User: The target is an HNH endonuclease from Chloroflexota, with this sequence: MSKRCPQCGAIFLSGEQCRVRFDLCLALEFEHPMTFGAVHHLTVACYMIQHNAYARDGWLEARKMVVQFVHDGVTPAEARKQNRSRFHSGQRKWRVTKGVKLSEFDTITWTRTIADVRLDDPEVYCADIKLWATHVLADTEPLLRRIGPASPIP

The starting minibinder is: MSDYEKYAKKFVKEHPKDYKKLEKVFSDGTFDFEKLQKLMDEIKSPEQQNIFMRITDIIIIKNEEN

In silico complex, binder last:
């Protein structure tokens, strides 16, 4: 029936692709910024992490920020404040998208994907995006423990 | 063109000064965190911070495609 996404393993009943669903999610968020768009930072990070779209450094940093968003409940602005001293005293520039990709990406088994996000109404949508982010963190934890703490981030 | 691409282009056209400021933060896929933080600290309104966040993501997604 439908093809499995080669990067995150998502299966769509309609034969949809992950990028098409991502574009639908972003369109909802842009059209309804105060409701659907409340989770925009999670939607983008989860998609990019699950599709290895960041460069290695960007992938690792994005994951650290998702930890702050999910576990600490902080806003993007608050997360940047918490990280300021780390960037101030160390590397101030790093690659986000262009550069060497995370080579260990294919070892990750994903348990929830964008295919599991319902678009019915903003409360359901936002809850599903937050659940997706929680699974992304859990699914990537074994890899992070294996490759070690290359950058000690809180 | 997807609906996202249409909204993103419209959003950038509605915020051209903000787009140019943020474009300078992301040079050839490289993120300058200190420059971004300085720009974000200058913004007092939550609505303007949200605009900057959305433009940042538009730039990142565009750079991934290239």
């Amino acid at each position: 029936m439908s093809k499995r996404c080669p990067q995150c393993g998502a299966i769509f009943l309609s034969g949809e692709q992950c990028r098409v669903r991502f574009d639908l999610c972003l369109a909802l968020e842009f059209e309804h910024p105060m409701t659907f768009g409340a989770v925009h930072h999670l939607t983008v990070a989860c998609y990019m992490i699950q599709h290895n779209a960041y460069a290695r450094d960007g992938w690792l940093e994005a994951r650290k920020m998702v930890v702050q968003f999910v576990h600490d409940g902080v806003t993007p602005a608050e997360a940047r404040k918490q990280n300021r001293s780390r960037f101030h005293s160390g590397q101030r520039k790093w690659r986000v998208t262009k550069g060497v990709k995370l080579s260990e990406f294919d070892t990750i088994t994903w348990t929830r994907t964008i295919a599991d996000v319902r678009l019915d109404d903003p409360e359901v949508y936002c809850a599903d995006i937050k659940l997706w982010a929680t699974h992304v963190l859990a699914d990537t934890e074994p890899l992070l423990r294996r490759i070690g703490p290359a950058s000690p981030i809180p | 063109m997807s609906d996202y691409e249409k909204y993103a282009k419209k959003f950038v056209k509605e915020h051209p000064k903000d787009y140019k400021k943020l474009e300078k933060v992301f040079s050839d896929g490289t993120f300058d965190f200190e420059k971004l933080q300085k720009l974000m600290d200058e913004i007092k309104s939550p609505e303007q911070q949200n605009i900057f966040m959305r433009i940042t993501d538009i730039i990142i997604i565009k750079n991934e495609e290239n």

Model: Every structure and binding outcome here is a computer prediction, based on how a model scores the interface, and none is measured.

User: What does Y to Q at position 4 of the binder do?

Model: The mutant ranks lower, so the starting sequence remains the working design. In helix 1, Y4 rests against the target's D23, L26 and F30. With glutamine, the model cannot place the binder reliably, so there are no new contacts to compare. A smaller, polar side chain probably covers this largely hydrophobic patch less well than a ring.

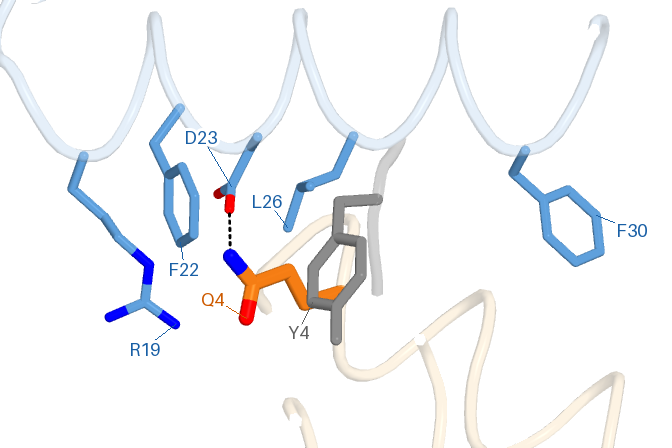
Y to Q at position 4, with the old side chain in gray, the new one in orange, and target residues D23, L26 and F30 in blue. The close-ups each come from a single predicted structure, whose polar contacts are dashed; a bond that most other predictions lack is treated as absent in the text.

User: What about F to E at position 33?

Model: This mutant is predicted to bind more tightly and becomes the working design. F33, in helix 3, lies against the target's F87 and shares a backbone hydrogen bond with its R92. Glutamate gives up that bond but still touches F87, and it forms a salt bridge with target R80. Nearby, the binder's M40 shifts from R80 to the target's A77. An acid plausibly suits this arginine-rich stretch of the target.

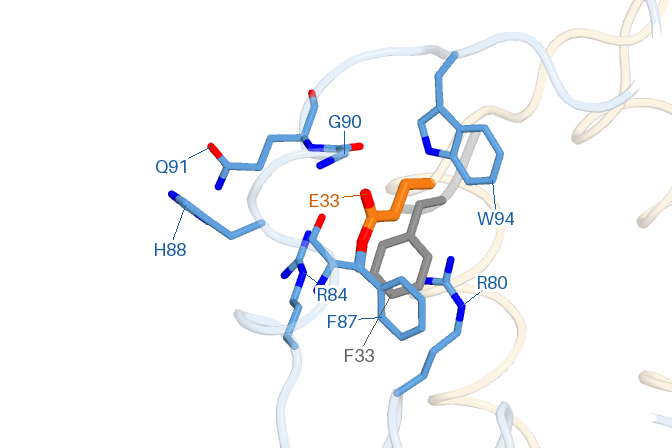
F to E at position 33, with target residues R80, R84, F87 and W94.

User: And E to D at position 65?

Model: Predicted affinity is about the same, and E65 stays. Either acid forms a salt bridge from helix 4 to the target's R19, which suggests that this pairing tolerates a shorter side chain.

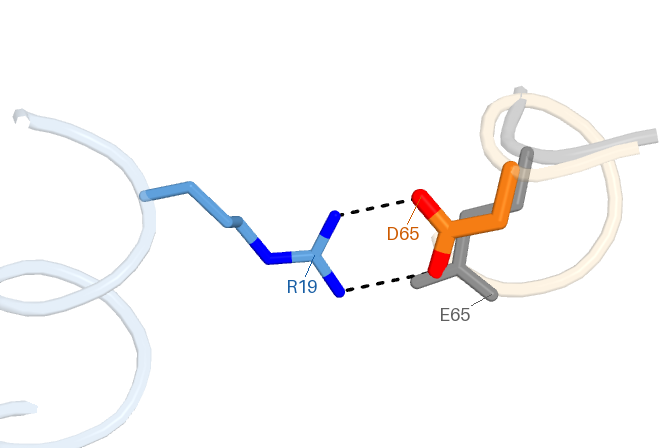
E to D at position 65, beside target R19.

User: How does I to V at position 60 fare?

Model: It ranks about level with the working design and is not kept. Valine is one carbon smaller than isoleucine, yet it still reaches the target's V96 from helix 4. The extra carbon seems to add little here.

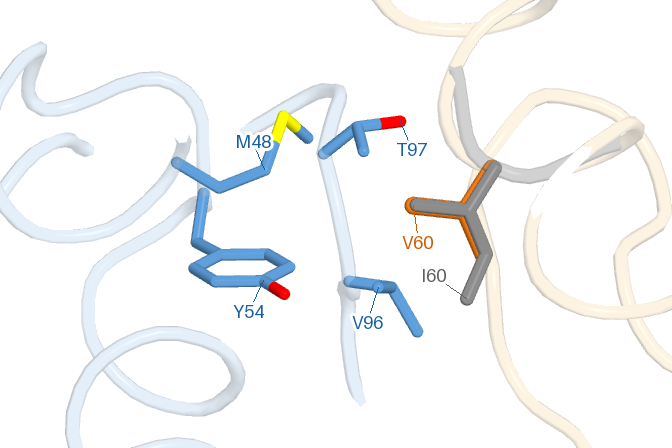
I to V at position 60, with target residues M48, Y54, V96 and T97.

User: What happens with E to D at position 64?

Model: The score hardly moves, so E64 stays. Both acids sit against the target's M48 and A53 from helix 4. Elsewhere, the binder's E34 gains a salt bridge with target R92 while a few other contacts drop away, and these shifts may offset each other.

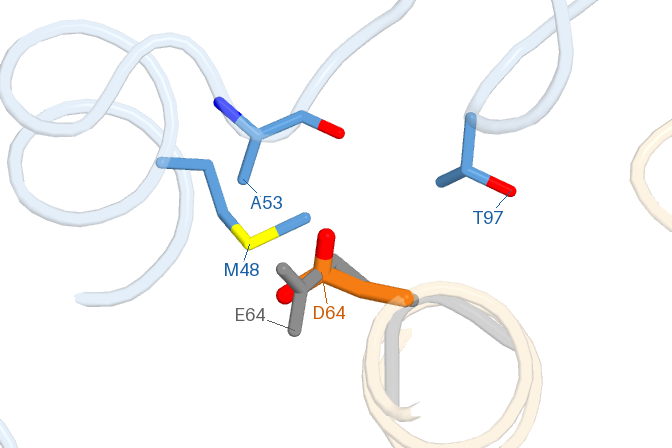
E to D at position 64, with target residues M48, A53 and T97.

User: What about R to A at position 54?

Model: The mutant is inferior by the score and is set aside. R54, in helix 4, leans on the target's H40 and hydrogen-bonds to the backbone of its G37. The alanine version yields no dependable model of the complex. A lone methyl group is presumably too small to fill the space that arginine occupies.

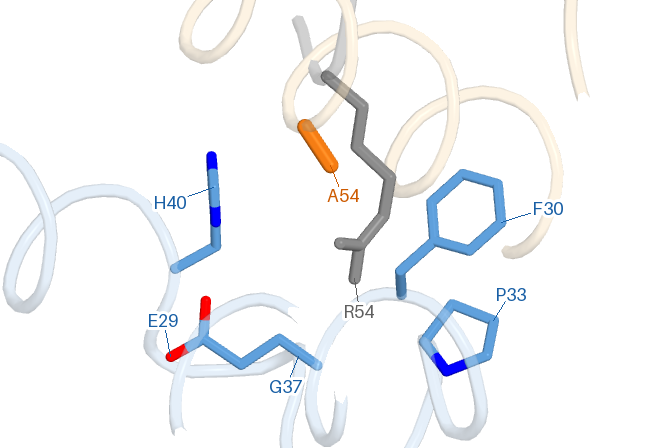
R to A at position 54, with target residues P33, G37 and H40.

User: And Y to R at position 4?

Model: Predicted affinity is lower, so Y4 stays. Arginine touches the same target residues, D23, L26 and F30, and adds a salt bridge with D23. However, it also brings a positive charge close to the target's R19. That repulsion may contribute, but since neutral glutamine also ranks lower, the likelier shared cause is the loss of the aromatic ring.

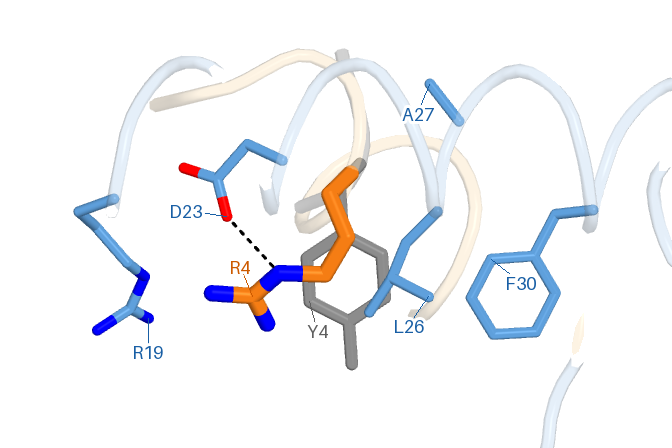
Y to R at position 4, with target residues R19, D23, L26 and F30.

User: What does N to Q at position 66 do?

Model: The ranking is essentially unchanged, and the working design keeps N66. At the binder's C-terminus, either amide only grazes the target's K98, so the added length probably has little to act on.

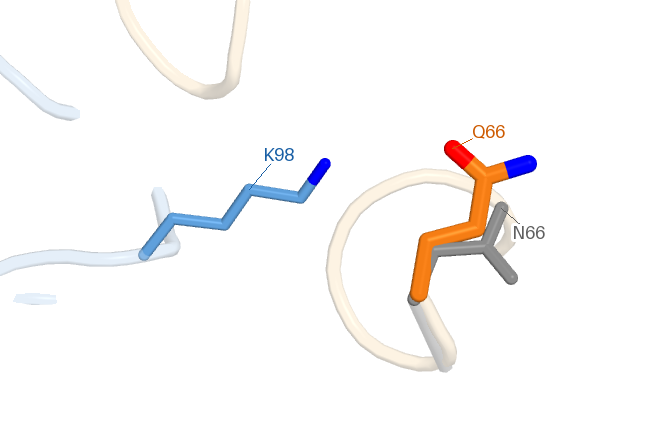
N to Q at position 66, beside target K98.

User: How about F to D at position 26?

Model: The two are comparable by the score, so F26 stays. This loop phenylalanine touches the target's V96, whereas aspartate makes no lasting contact. The salt bridge from the binder's D28 to target K98 also disappears. Neither interaction appears essential in this design.

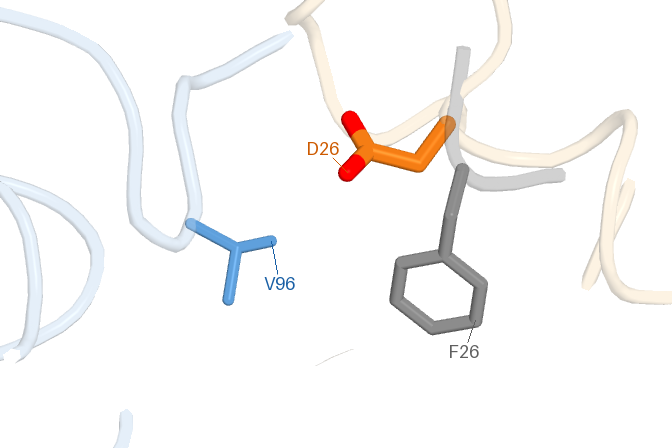
F to D at position 26, beside target V96.

User: What comes of T to I at position 30?

Model: It ranks higher, and I30 joins E33 in the working design. The loop threonine hydrogen-bonds to the target's R95, while isoleucine lies against both K93 and R95 of the target. Lysine and arginine have long hydrocarbon stems beneath their charges, and these may offer a good surface for a nonpolar side chain. The backbone of the binder's N63 also gains a hydrogen bond to target K98, while the binder's D28 loses its salt bridge to that lysine.

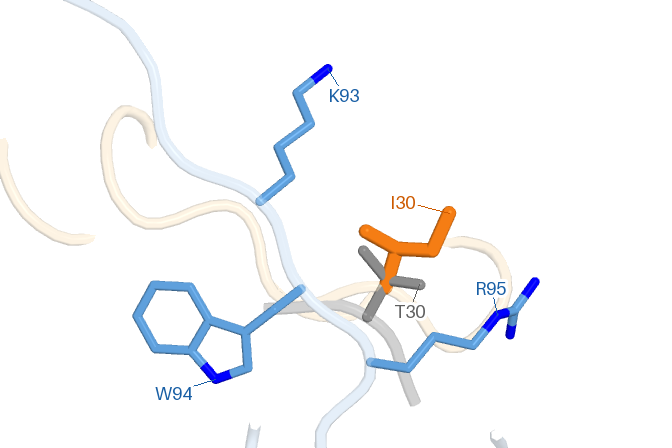
T to I at position 30, with target residues K93, W94 and R95.

User: And N to K at position 63?

Model: This mutant is predicted to bind more weakly and is dropped. N63, in helix 4, makes that backbone hydrogen bond to target K98, but lysine loses it and only brushes the target's T97 and K98. Because the bond comes from the main chain, the side chain may matter indirectly, by positioning the end of the helix.

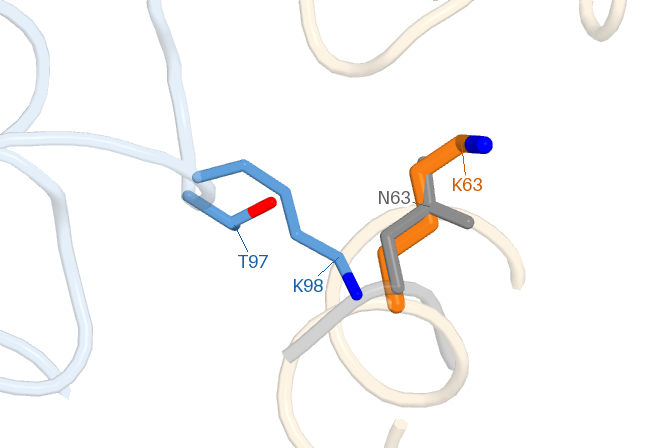
N to K at position 63, with target residues T97 and K98.

User: What about R to F at position 54?

Model: The mutant is superior by the score, so F54 is carried forward. In the working design, arginine contacts the target's P33 and H40 and hydrogen-bonds to the backbone of its G37. Phenylalanine cannot make that bond, but it nestles among all three residues and reaches the target's E29 and F30 too. Some helix 1 contacts rearrange as well. Together with the alanine result, this suggests a site that rewards bulk, especially a broad, flat ring.

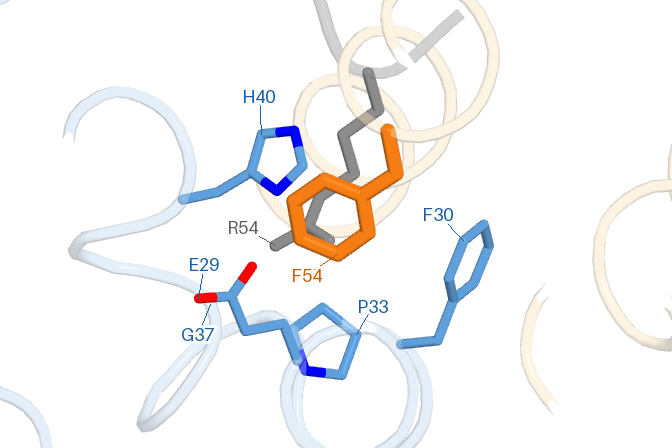
R to F at position 54, with target residues E29, F30, P33, G37 and H40.

User: How does E to D at position 47 fare?

Model: Predicted affinity is far lower, and E47 stays. From helix 4, glutamate lies across the target's P33 and M34. Aspartate reaches only M34, and the binder's I51 also loses touch with P33. The charge is unchanged, so the shorter reach is a likely cause, although the drop is large for such a modest change in contacts.

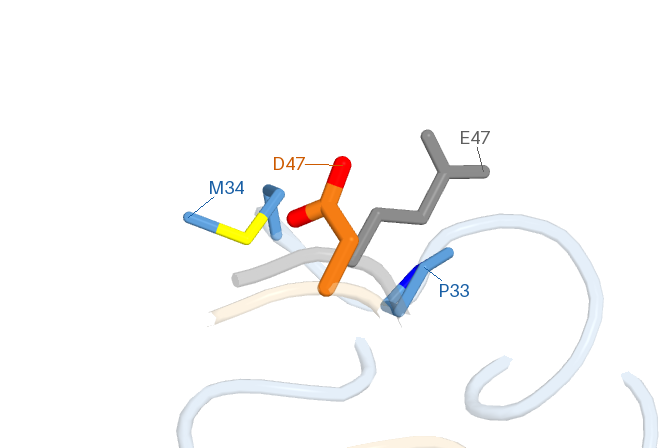
E to D at position 47, with target residues P33 and M34.

User: What happens with E to A at position 64?

Model: Predicted affinity is higher, and A64 enters the working design. Glutamate here touches the target's A53 and forms a salt bridge with its K101. Alanine trades both for contact with target T97, and the binder's I60 settles against the target's M48 and V96. Since aspartate makes little difference, the benefit may come from removing charge or bulk beside this hydrophobic patch.

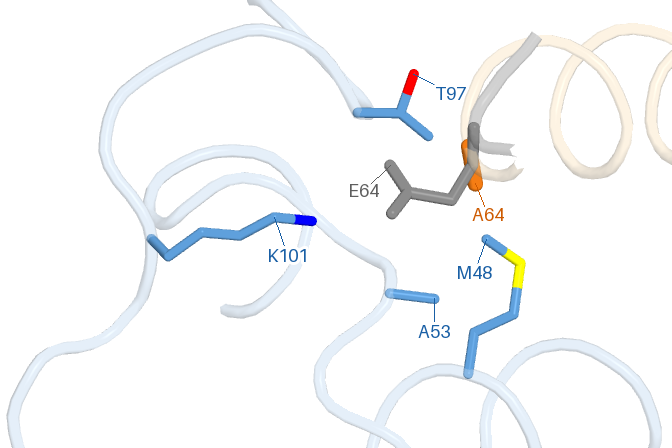
E to A at position 64, with target residues M48, A53, T97 and K101.

User: And F to V at position 31?

Model: It ranks lower, so F31 remains. Both loop residues pair backbone to backbone with the target's W94 and touch its W94 and V96. The losses appear nearby, where the binder's E33 lets go of target R80 and N83 and loses its salt bridge with R92. The larger ring may help hold this region in place.

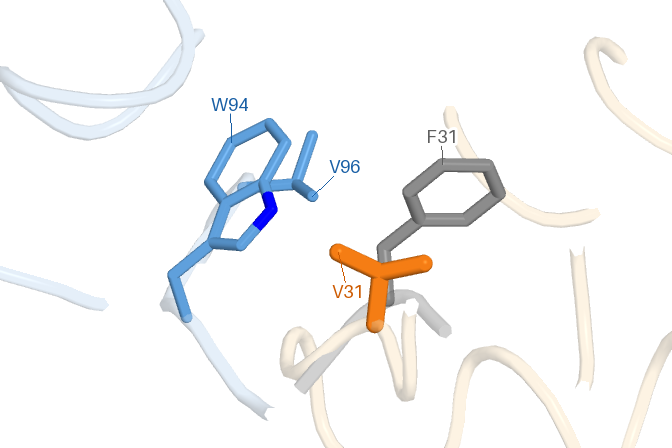
F to V at position 31, with target residues W94 and V96.

User: What does G to D at position 29 do?

Model: Weaker binding is predicted, and G29 stays. Glycine only skims the target loop from W94 to V96, whereas aspartate forms hydrogen bonds with the target's V96, T97 and K98. However, the binder's F31 loses target V96, and its E33 loses target R80 and N83. The new bonds may draw the binder's loop out of a more useful arrangement.

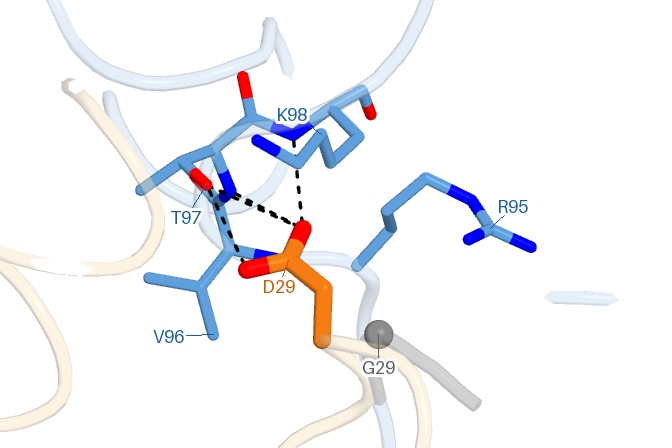
G to D at position 29, with target residues R95, V96, T97 and K98.

User: How about N to L at position 63?

Model: This mutant is far inferior by the score and is not kept. Like lysine, leucine loses the backbone hydrogen bond to target K98 and makes only glancing contact there and at T97. The binder's E33, E34 and Q37 also come away from the target's F87. With both a charged and a nonpolar replacement ranking lower, asparagine seems to support a particular local geometry.

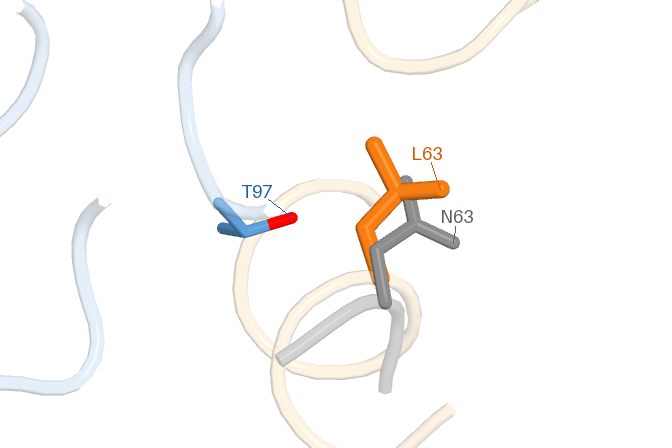
N to L at position 63, beside target T97.

User: What about Q to A at position 49?

Model: It ranks lower, so Q49 stays. Neither residue makes sustained contact with the target from this spot in helix 4, so local contacts do not explain the result. The binder's E33 does lose the target's R80, N83 and F87, which could reflect an indirect shift.

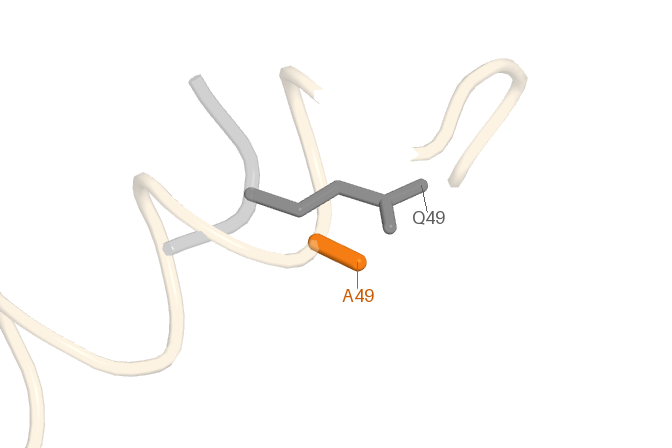
Q to A at position 49, with no target residue near enough to be drawn.

User: And D to N at position 57?

Model: The mutant is predicted to bind more weakly, and D57 is retained. Both residues hydrogen-bond from helix 4 to the target's H40 and rest against its H40 and V44, so the direct contacts do not distinguish them. The negative charge may make aspartate a better partner for the histidine. Small losses elsewhere, such as the bond from the binder's E33 to target N83, could also contribute.

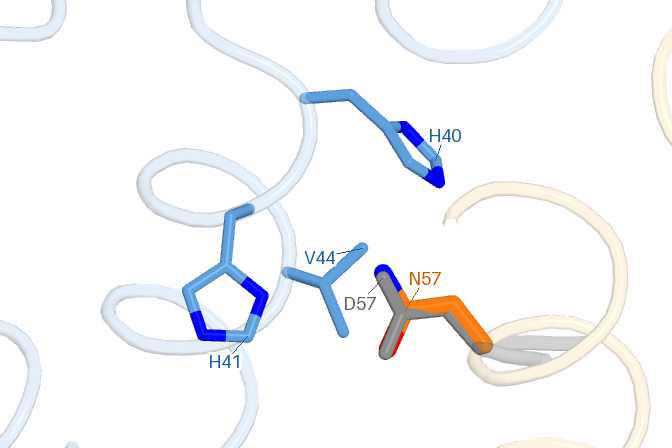
D to N at position 57, with target residues H40, H41 and V44.

User: Which design ranks highest overall?

Model: The working design, which ranks far higher than the start and has a confidently predicted interface. It carries F to E at position 33, T to I at position 30, R to F at position 54 and E to A at position 64.

Its sequence is: MSDYEKYAKKFVKEHPKDYKKLEKVFSDGIFDEEKLQKLMDEIKSPEQQNIFMFITDIIIIKNAEN

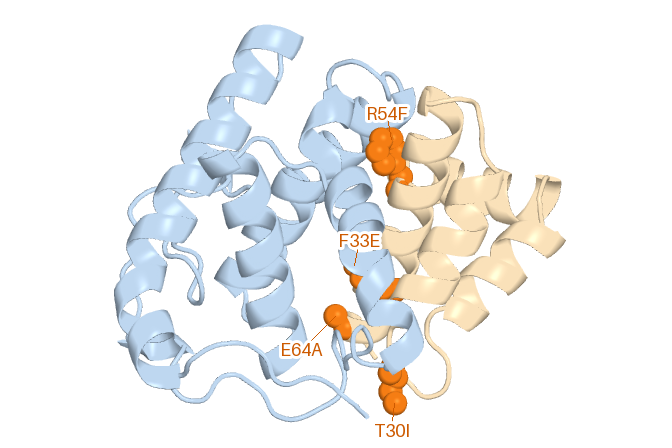
The whole final complex, with the target in pale blue, the binder in pale orange, and the side chains that differ from the start as orange spheres.

User: What does this target want from a binder?

Model: The predictions favor aromatic rings at binder positions 4 and 54, covering the target's L26, F30, P33 and H40. Along the target loop from K93 to V96, they favor a nonpolar side chain at binder position 30 and a large ring at 31. Acids suit particular binder sites: glutamate at 33 near the target's R80 and R92, glutamate at 47 with the reach to meet its P33, and aspartate at 57 against its H40. At binder position 64, small, neutral alanine is preferred.

They argue against shrinking the binder's side chains at 31, 47 or 54, removing the ring at 4 or the charge at 57, and making the tested replacements of G29, Q49 and N63. Extra polar contacts alone are a poor guide, since the new salt bridge at position 4 and the new hydrogen bonds at 29 both come with lower predicted affinity.